# Nanobody variants against the toxin RelE

The target was the addiction module toxin RelE from Burkholderiales.

Target sequence: MAALKVVKTDQFLADLEDVVMFIAQDNVLAAIDMEQHVHSQVDSLVDPNFPRRIGRVPGTLELVVHPNYVVVLQQTNTTVTAFNVLHVARQYP

Starting nanobody, numbered sequentially along the chain: EVQLVESGGGVVQPGGSLRLSCAASGFLIRDTYMYWYRQAAGIERELIAAISRLGRTKYVDSVKGRFTISRDNSENTMYLQMNSLRAEDTGLYYCARAHPAGTSTGYPGPPYLSWGQGTLVTVSS

Predicted complex (target, then binder):
């Protein structure tokens, strides 16, 4: 498979900033590390073999970036799009 | 070189208002997360407000509704508008910028904070 184009939506960026700001209440440096980590993980989706799992919502995939957080994806033959960052326990009751 | 200079502190009565400024140089504030911390005598600095690169804001409960963080990207300056001040708000106020590990300079290293010298706010009757 050819490399995919990675697209990050405005909602993904907003969700990520909310996660970063939430973590920063306890540890700003950990929050910065988490943001870099999530971006790096999403950027790795250019490789079709980089792990991504079938999402809970039909038609989506998920990238697990932390035990408590997933990135919601939609993928075509040429593009993978990151739509949301969700907290697993709080946003998937 | 990253520099942060706080100003606007002073003495004010309970219920009063102050506006703090944080003038930044050596980086663009629109490109990073910016923070306000405060330090009362005998305790550790505490985060009180944050503004993201996209302009999203967050506050600790004790200041929510009374304090407003903002910025002027053209002046490279962050602000903290403090209303309805209380004696408990007395302290040294710092702005801070978080540096991600090893990304902006090509040199590896852990993430760290850059701080200003602080500006003193005294709320007394």
């Amino acid at each position: 498979m050819a490399a995919l184009k990675v697209v990050k939506t405005d909602q993904f960026l907003a969700d990520l900033e909310d996660v970063v700001m939430f973590i920063a209440q306890d540890n700003v440096l950990a929050a910065i590390d988490m943001e870099q980590h999530v971006h790096s993980q999403v950027d790795s989706l250019v490789d079709p073999n980089f792990p991504r799992r079938i999402g809970r919502v039909p038609g989506t995939l998920e990238l697990v970036v932390h035990p408590n957080y997933v990135v919601v994806l939609q993928q075509t033959n040429t593009t993978v799009t990151a739509f949301n960052v969700l907290h697993v326990a709080r946003q998937y009751p | 070189e990253v520099q942060l200079v706080e100003s606007g502190g002073g003495v004010v009565q309970p219920g009063g208002s102050l506006r703090l400024s944080c003038a930044a140089s050596g980086f663009l504030i629109r490109d990073t997360y910016m923070y306000w911390y405060r330090q009362a005598a005998g305790i550790e600095r505490e985060l009180i407000a944050a503004i993201s690169r996209l302009g999203r804001t967050k506050y600790v409960d004790s200041v929510k509704g009374r304090f407003t963080i903002s910025r002027d990207n053209s002046e490279n300056t962050m602000y903290l508008q403090m209303n309805s001040l209380r004696a408990e708000d007395t302290g040294l106020y710092y702005c801070a910028r978080a540096h991600p590990a090893g990304t902006s300079t090509g040199y590896p290293g852990p993430p760290y904070l850059s701080w200003g010298q602080g500006t003193l706010v005294t709320v007394s009757s």

All structures were computed, and every effect on binding is a prediction rather than a measurement.

## 1. Y33K + L54I

In the starting binder, CDR1 residue Y33 lay against target E17, V20 and M21 and hydrogen-bonded to E35, while L54 in CDR2 contacted target A14 and E17. The variant ranked far lower than the start. It could not be placed reliably, perhaps because lysine cannot cover V20 and M21 as an aromatic ring does.

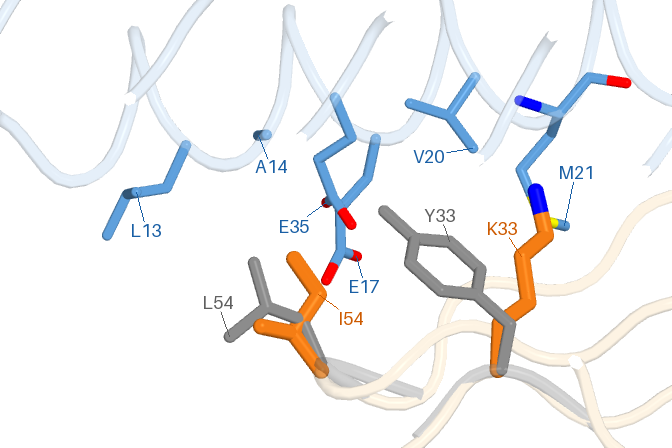
Y33K + L54I overlaid on the earlier pose near target E17, V20 and M21, with old side chains gray, new ones orange and target residues blue. Dashes in these pictures mark polar contacts in a single prediction; only those that persist from model to model count as bonds in the text.

## 2. H99W + P111Y

In CDR3, H99 grazed target I32, and P111 rested on target L29 and D33. Predicted affinity decreased sharply. No dependable complex emerged, and the two large rings may have crowded the target helix.

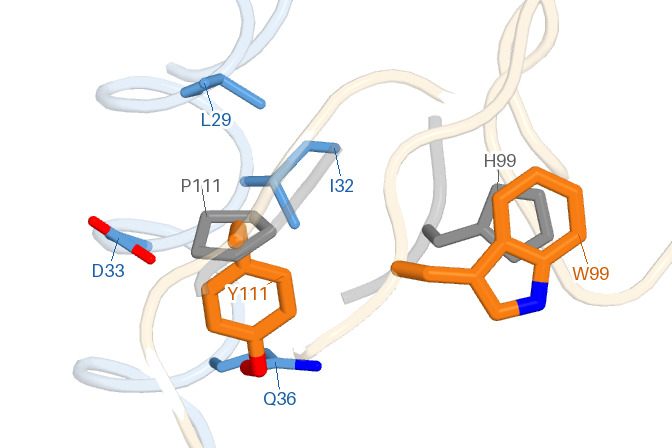
H99W + P111Y beside target L29, I32 and D33.

## 3. S52N + L54S

Both CDR2 residues hydrogen-bonded to target E17, L54 through its backbone; S52 also touched target M21. The variant was predicted to bind far worse. Its position was uncertain, but serine would offer little of leucine's nonpolar cover for target A14.

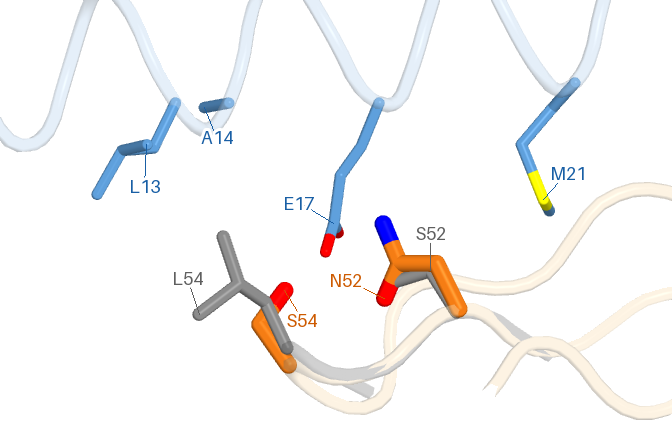
S52N + L54S superimposed on the earlier pose, with target A14, E17 and M21.

## 4. Y33W + H99P

Binder Y33 spanned target E17, V20, M21 and E35, whereas H99 scarcely reached target I32. The predicted effect was strongly negative. Without a credible pose, an oversized ring and a proline-distorted CDR3 both remained possible causes.

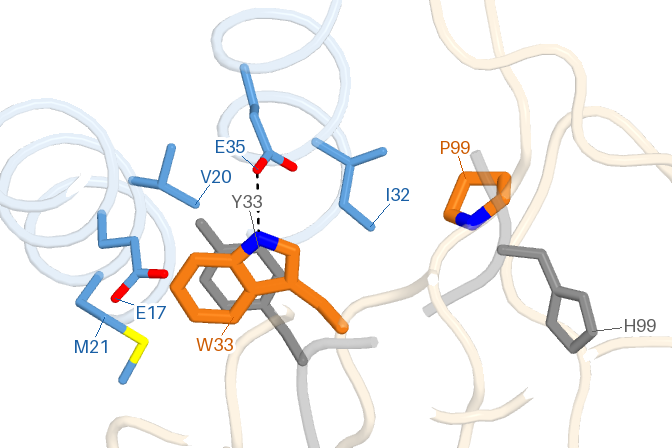
Y33W + H99P near target V20, M21, I32 and E35.

## 5. S52G + K58T

In CDR2, S52 hydrogen-bonded to target E17, and both S52 and K58 leaned on target M21. This variant ranked far higher and became the running best. T58 kept the M21 contact and hydrogen-bonded to target Q25. G52 made little contact, but the backbones of binder G55 and R56 gained hydrogen bonds to E17. Glycine may have let the loop settle around that carboxylate, although either change could have driven the gain.

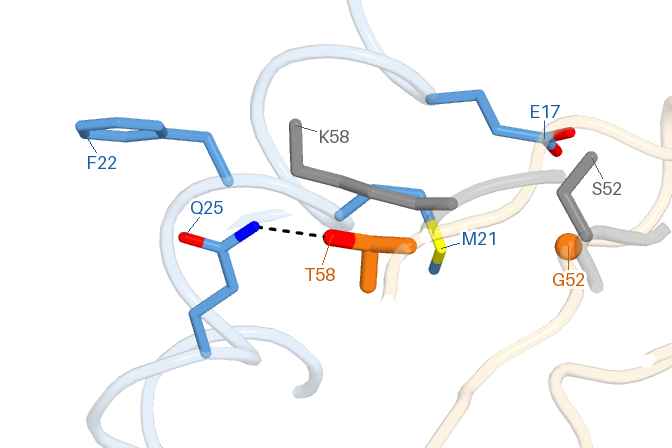
S52G + K58T with target E17, M21 and Q25.

## 6. R53T + P111L

R53 in CDR2 formed a salt bridge with target E35 and a backbone hydrogen bond to E17; binder P111 now met target I32 and D33. The pair was expected to hurt considerably. No reliable structure was available to show which change was responsible.

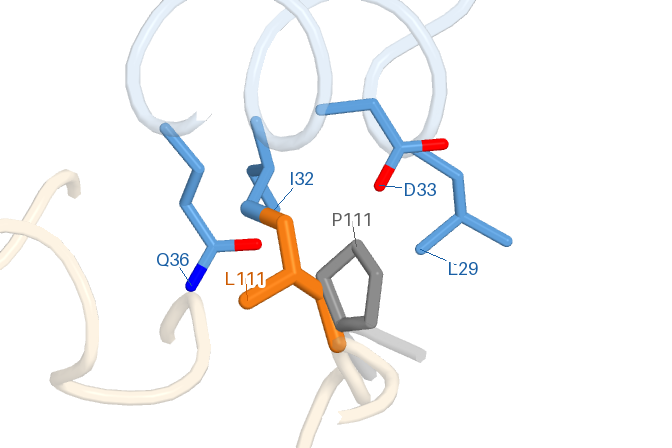
P111L beside target L29, I32 and D33.

## 7. G55R + A98W

The backbone of binder G55 bonded to target E17, and A98 in CDR3 sat against target I32. The variant ranked far below the running best. It found no convincing pose, possibly because neither site had room for a large side chain.

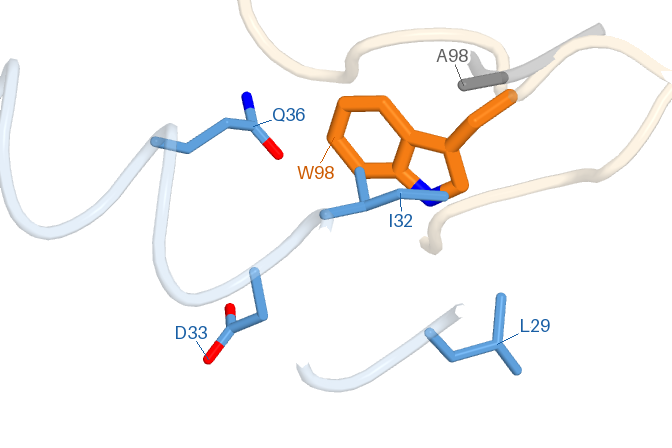
A98W overlaid on the earlier pose near target L29 and I32.

## 8. A50D + R53H

In CDR2, A50 touched target M21, and R53 paired with target E35. A large decrease in predicted affinity followed. The binding mode was unresolved, but burying aspartate's charge against methionine would probably be costly.

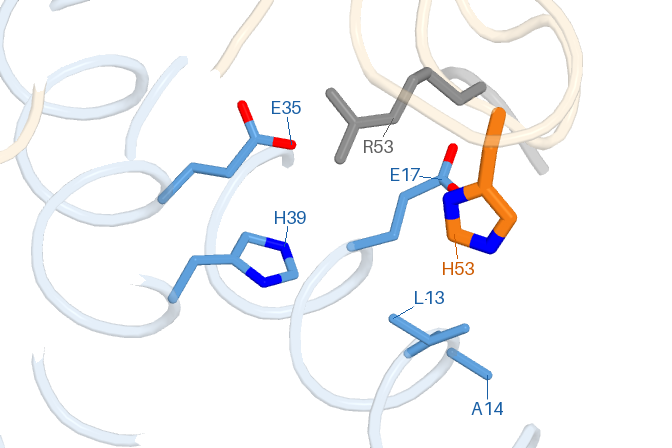
R53H among target E17, E35 and H39.

## 9. G52Y + P100L

Binder G52 only brushed target E17 and M21, while P100 in CDR3 contacted target Q36. The variant was predicted to bind worse. L100 met target I32, and Y52 covered target E17, V20 and M21, but binder Y33 lost its E17 and M21 contacts. The new tyrosine appeared to compete for an already occupied surface.

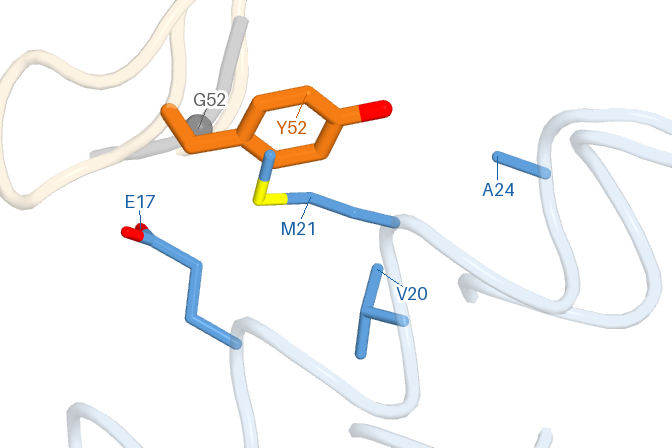
G52Y beside target E17, V20 and M21.

## 10. A98L + L113S

These CDR3 residues made nonpolar contacts, A98 with target I32 and L113 with target V28. The changes had a strongly negative predicted effect. Modeling gave no trustworthy arrangement; leucine may have crowded I32, or serine may have left V28 uncovered.

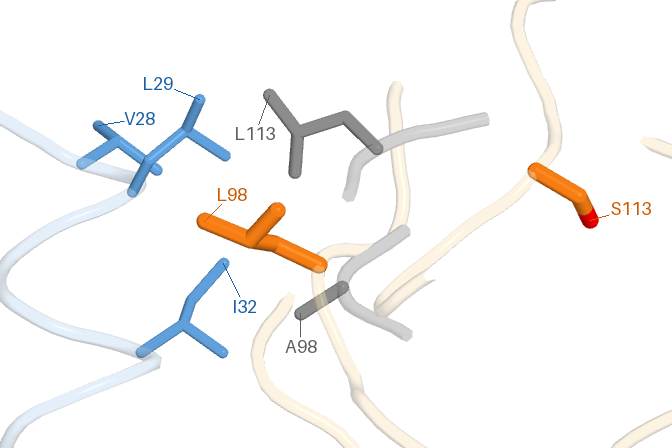
A98L + L113S placed on the earlier pose, with target V28, L29 and I32.

## 11. Y59K + L113S

Y59 in CDR2 lay just within reach of target Q25, and binder L113 rested on target V28. The variant ranked far lower and lacked a reliable pose. A second loss involving L113S suggested that leucine mattered there, though neither variant isolated it.

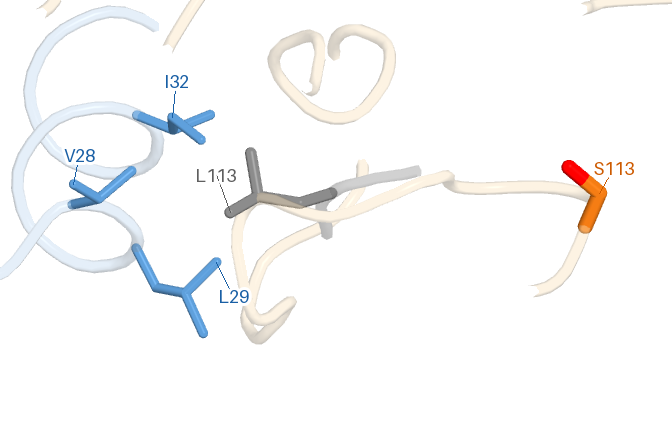
L113S superimposed on the earlier pose near target V28 and L29.

## 12. R53P + R56I

Binder R53 and R56 formed salt bridges with target E35 and D18, respectively, and both backbones bonded to target E17. Predicted affinity increased, and both changes were carried forward. I56 retained the backbone bond and contacted target A14 and M21, P53 made little contact, and the backbone of binder Y59 gained a bond to target Q25. Nonpolar packing and a stiffer loop may have outweighed the salt bridges, which often contribute little when exposed to water.

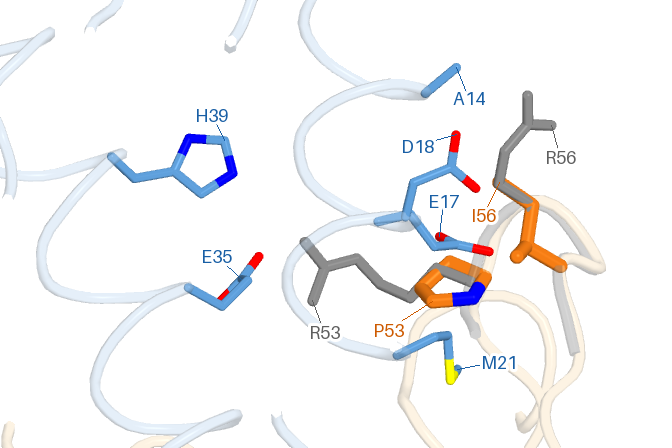
R53P + R56I with target A14, E17, D18, M21 and E35.

## 13. I56Y + Y59D

Binder I56 covered target A14, E17 and M21, and the Y59 backbone bonded to target Q25. This combination ranked lower than the running best. Y56 touched target D18 instead of M21, and D59 lacked the Q25 bond. Either loss could explain the decline.

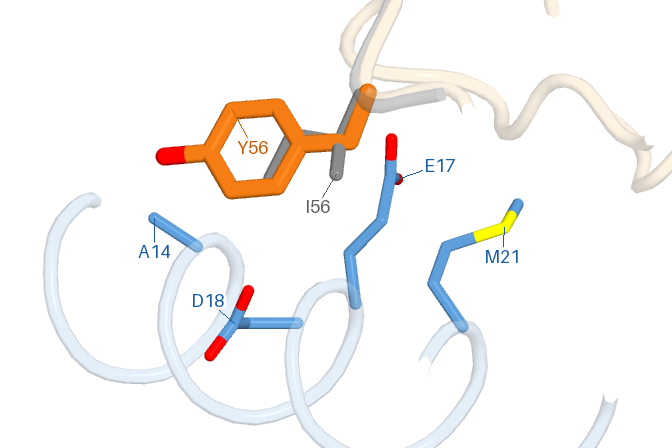
I56Y near target A14, E17, D18 and M21.

## 14. G52S + L54F

Binder G52 had only marginal contacts, whereas L54 lay across target L13, A14 and E17. The variant was predicted to bind much worse. Its placement was uncertain, but added bulk at either position could have disturbed the loop around E17.

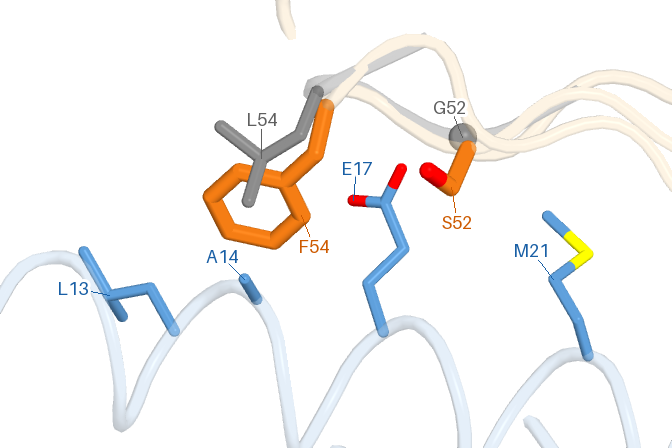
G52S + L54F overlaid on the earlier pose beside target L13, A14 and E17.

## 15. Y33Q + Y112L

Binder Y33 contacted target E17, V20, M21 and E35, and Y112 in CDR3 skimmed target L29. Predicted affinity decreased steeply. No dependable pose was found; polar glutamine was probably a poor substitute for the ring over V20 and M21.

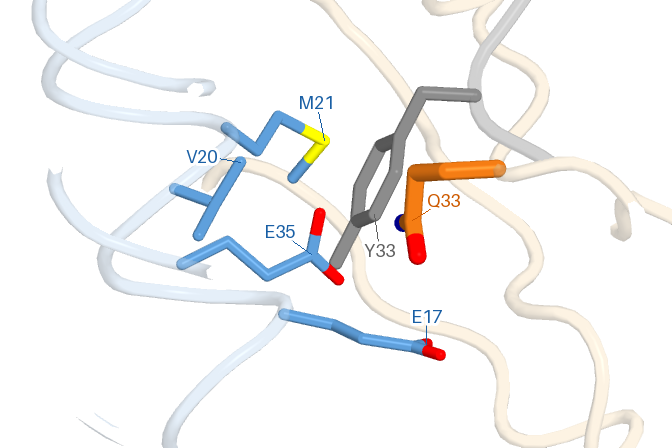
Y33Q with target E17, V20, M21 and E35.

## 16. I56L + T58V

Binder I56 touched target A14, E17 and M21, while T58 hydrogen-bonded to target Q25. The predicted effect was negative. L56 exchanged A14 for target D18, and both V58 and binder Y59 lacked bonds to Q25. Valine matches threonine's shape without its hydroxyl, so the missing polar group plausibly contributed.

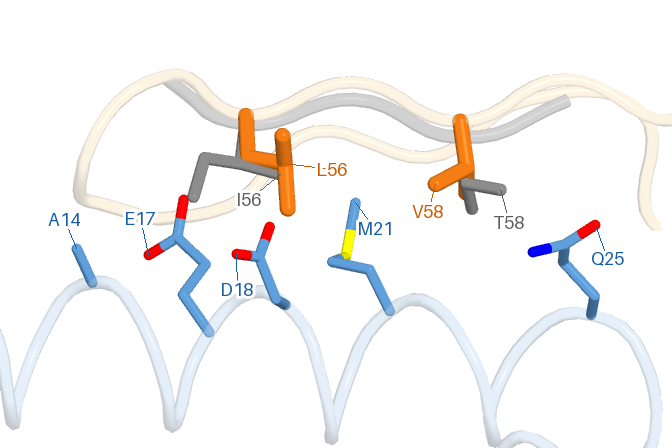
I56L + T58V beside target A14, D18, M21 and Q25.

## 17. P100R + P111L

In CDR3, P100 now only grazed target I32 and Q36, and P111 rested on target I32 and D33. The variant was predicted to bind better and became the running best. R100 formed a salt bridge with D33 and a hydrogen bond to Q36, while L111 also reached target L29. These gains apparently outweighed the lost backbone bond from binder A101 to Q36. P111L was thus tolerated here, suggesting that the loss in variant 6 reflected R53T or the different surrounding sequence.

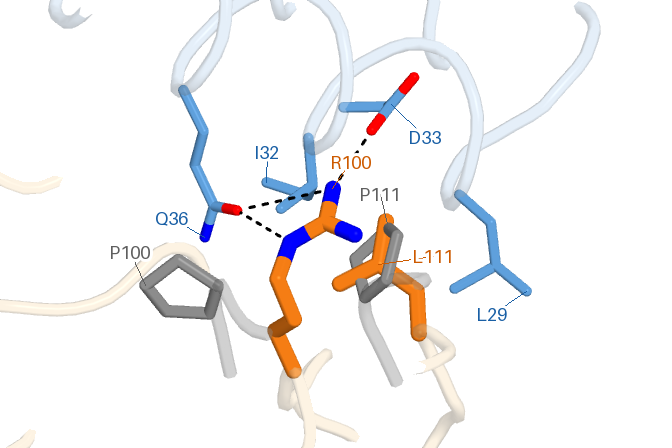
P100R + P111L with target L29, I32, D33 and Q36.

## 18. T58K + L111P

Binder T58 touched target M21 and bonded to Q25, and L111 spanned target L29, I32 and D33. With both starting residues restored, the variant ranked far lower. P111 reached the same residues as leucine, but K58 and binder Y59 made no bonds to Q25. Binder Y33 also lost target I32, and framework L47 lost target V28. The pattern pointed toward position 58 without isolating it.

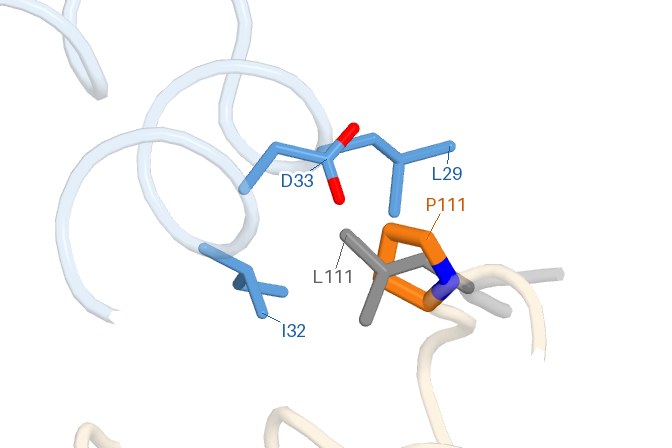
L111P near target L29, I32 and D33.

## 19. Y33L + I51L

Binder Y33 contacted target E17, V20, M21, I32 and E35, while I51 in CDR2 hardly met target M21. The changes were expected to hurt greatly. No reliable complex resulted, hinting that nonpolar character alone could not replace tyrosine's flat ring.

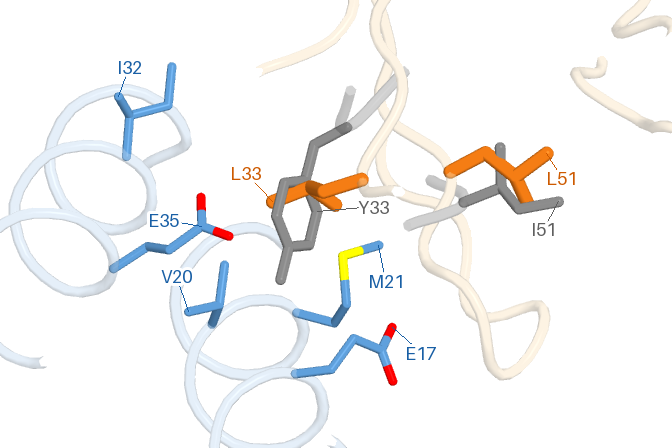
Y33L + I51L among target V20, M21, I32 and E35.

## Final design and target preferences

Variant 17 was best overall. It carried S52G + R53P + R56I + K58T + P100R + P111L and ranked far higher than the start.

Final sequence: EVQLVESGGGVVQPGGSLRLSCAASGFLIRDTYMYWYRQAAGIERELIAAIGPLGITTYVDSVKGRFTISRDNSENTMYLQMNSLRAEDTGLYYCARAHRAGTSTGYPGPLYLSWGQGTLVTVSS

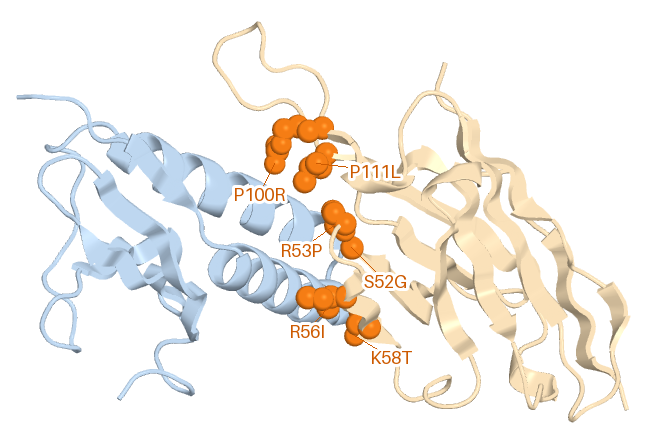
The final complex, with the target pale blue, the binder pale orange and side chains that differ from the start as orange spheres.

The predictions favored close nonpolar packing along the target's helices. Binder Y33 covered target V20, M21 and I32, with small alanines at binder positions 50 and 98 against M21 and I32. Binder L54 and I56 covered target A14, binder Y35 and L47 met target V28, and binder L111 and L113 met target L29.

The favored polar contacts were specific. Target E17 took backbone hydrogen bonds from binder residues 54 to 56, in a loop containing G52, P53 and G55. Target Q25 bonded to binder T58 and the Y59 backbone, and target D33 and Q36 to binder R100. Salt bridges to target D18 and E35 appeared dispensable.

The predictions disfavored variants that replaced binder Y33 or L54, enlarged G52, G55 or A98, charged position 50, removed the T58 hydroxyl or put serine at 113. Because every variant combined two changes, these preferences for individual positions remain inferences.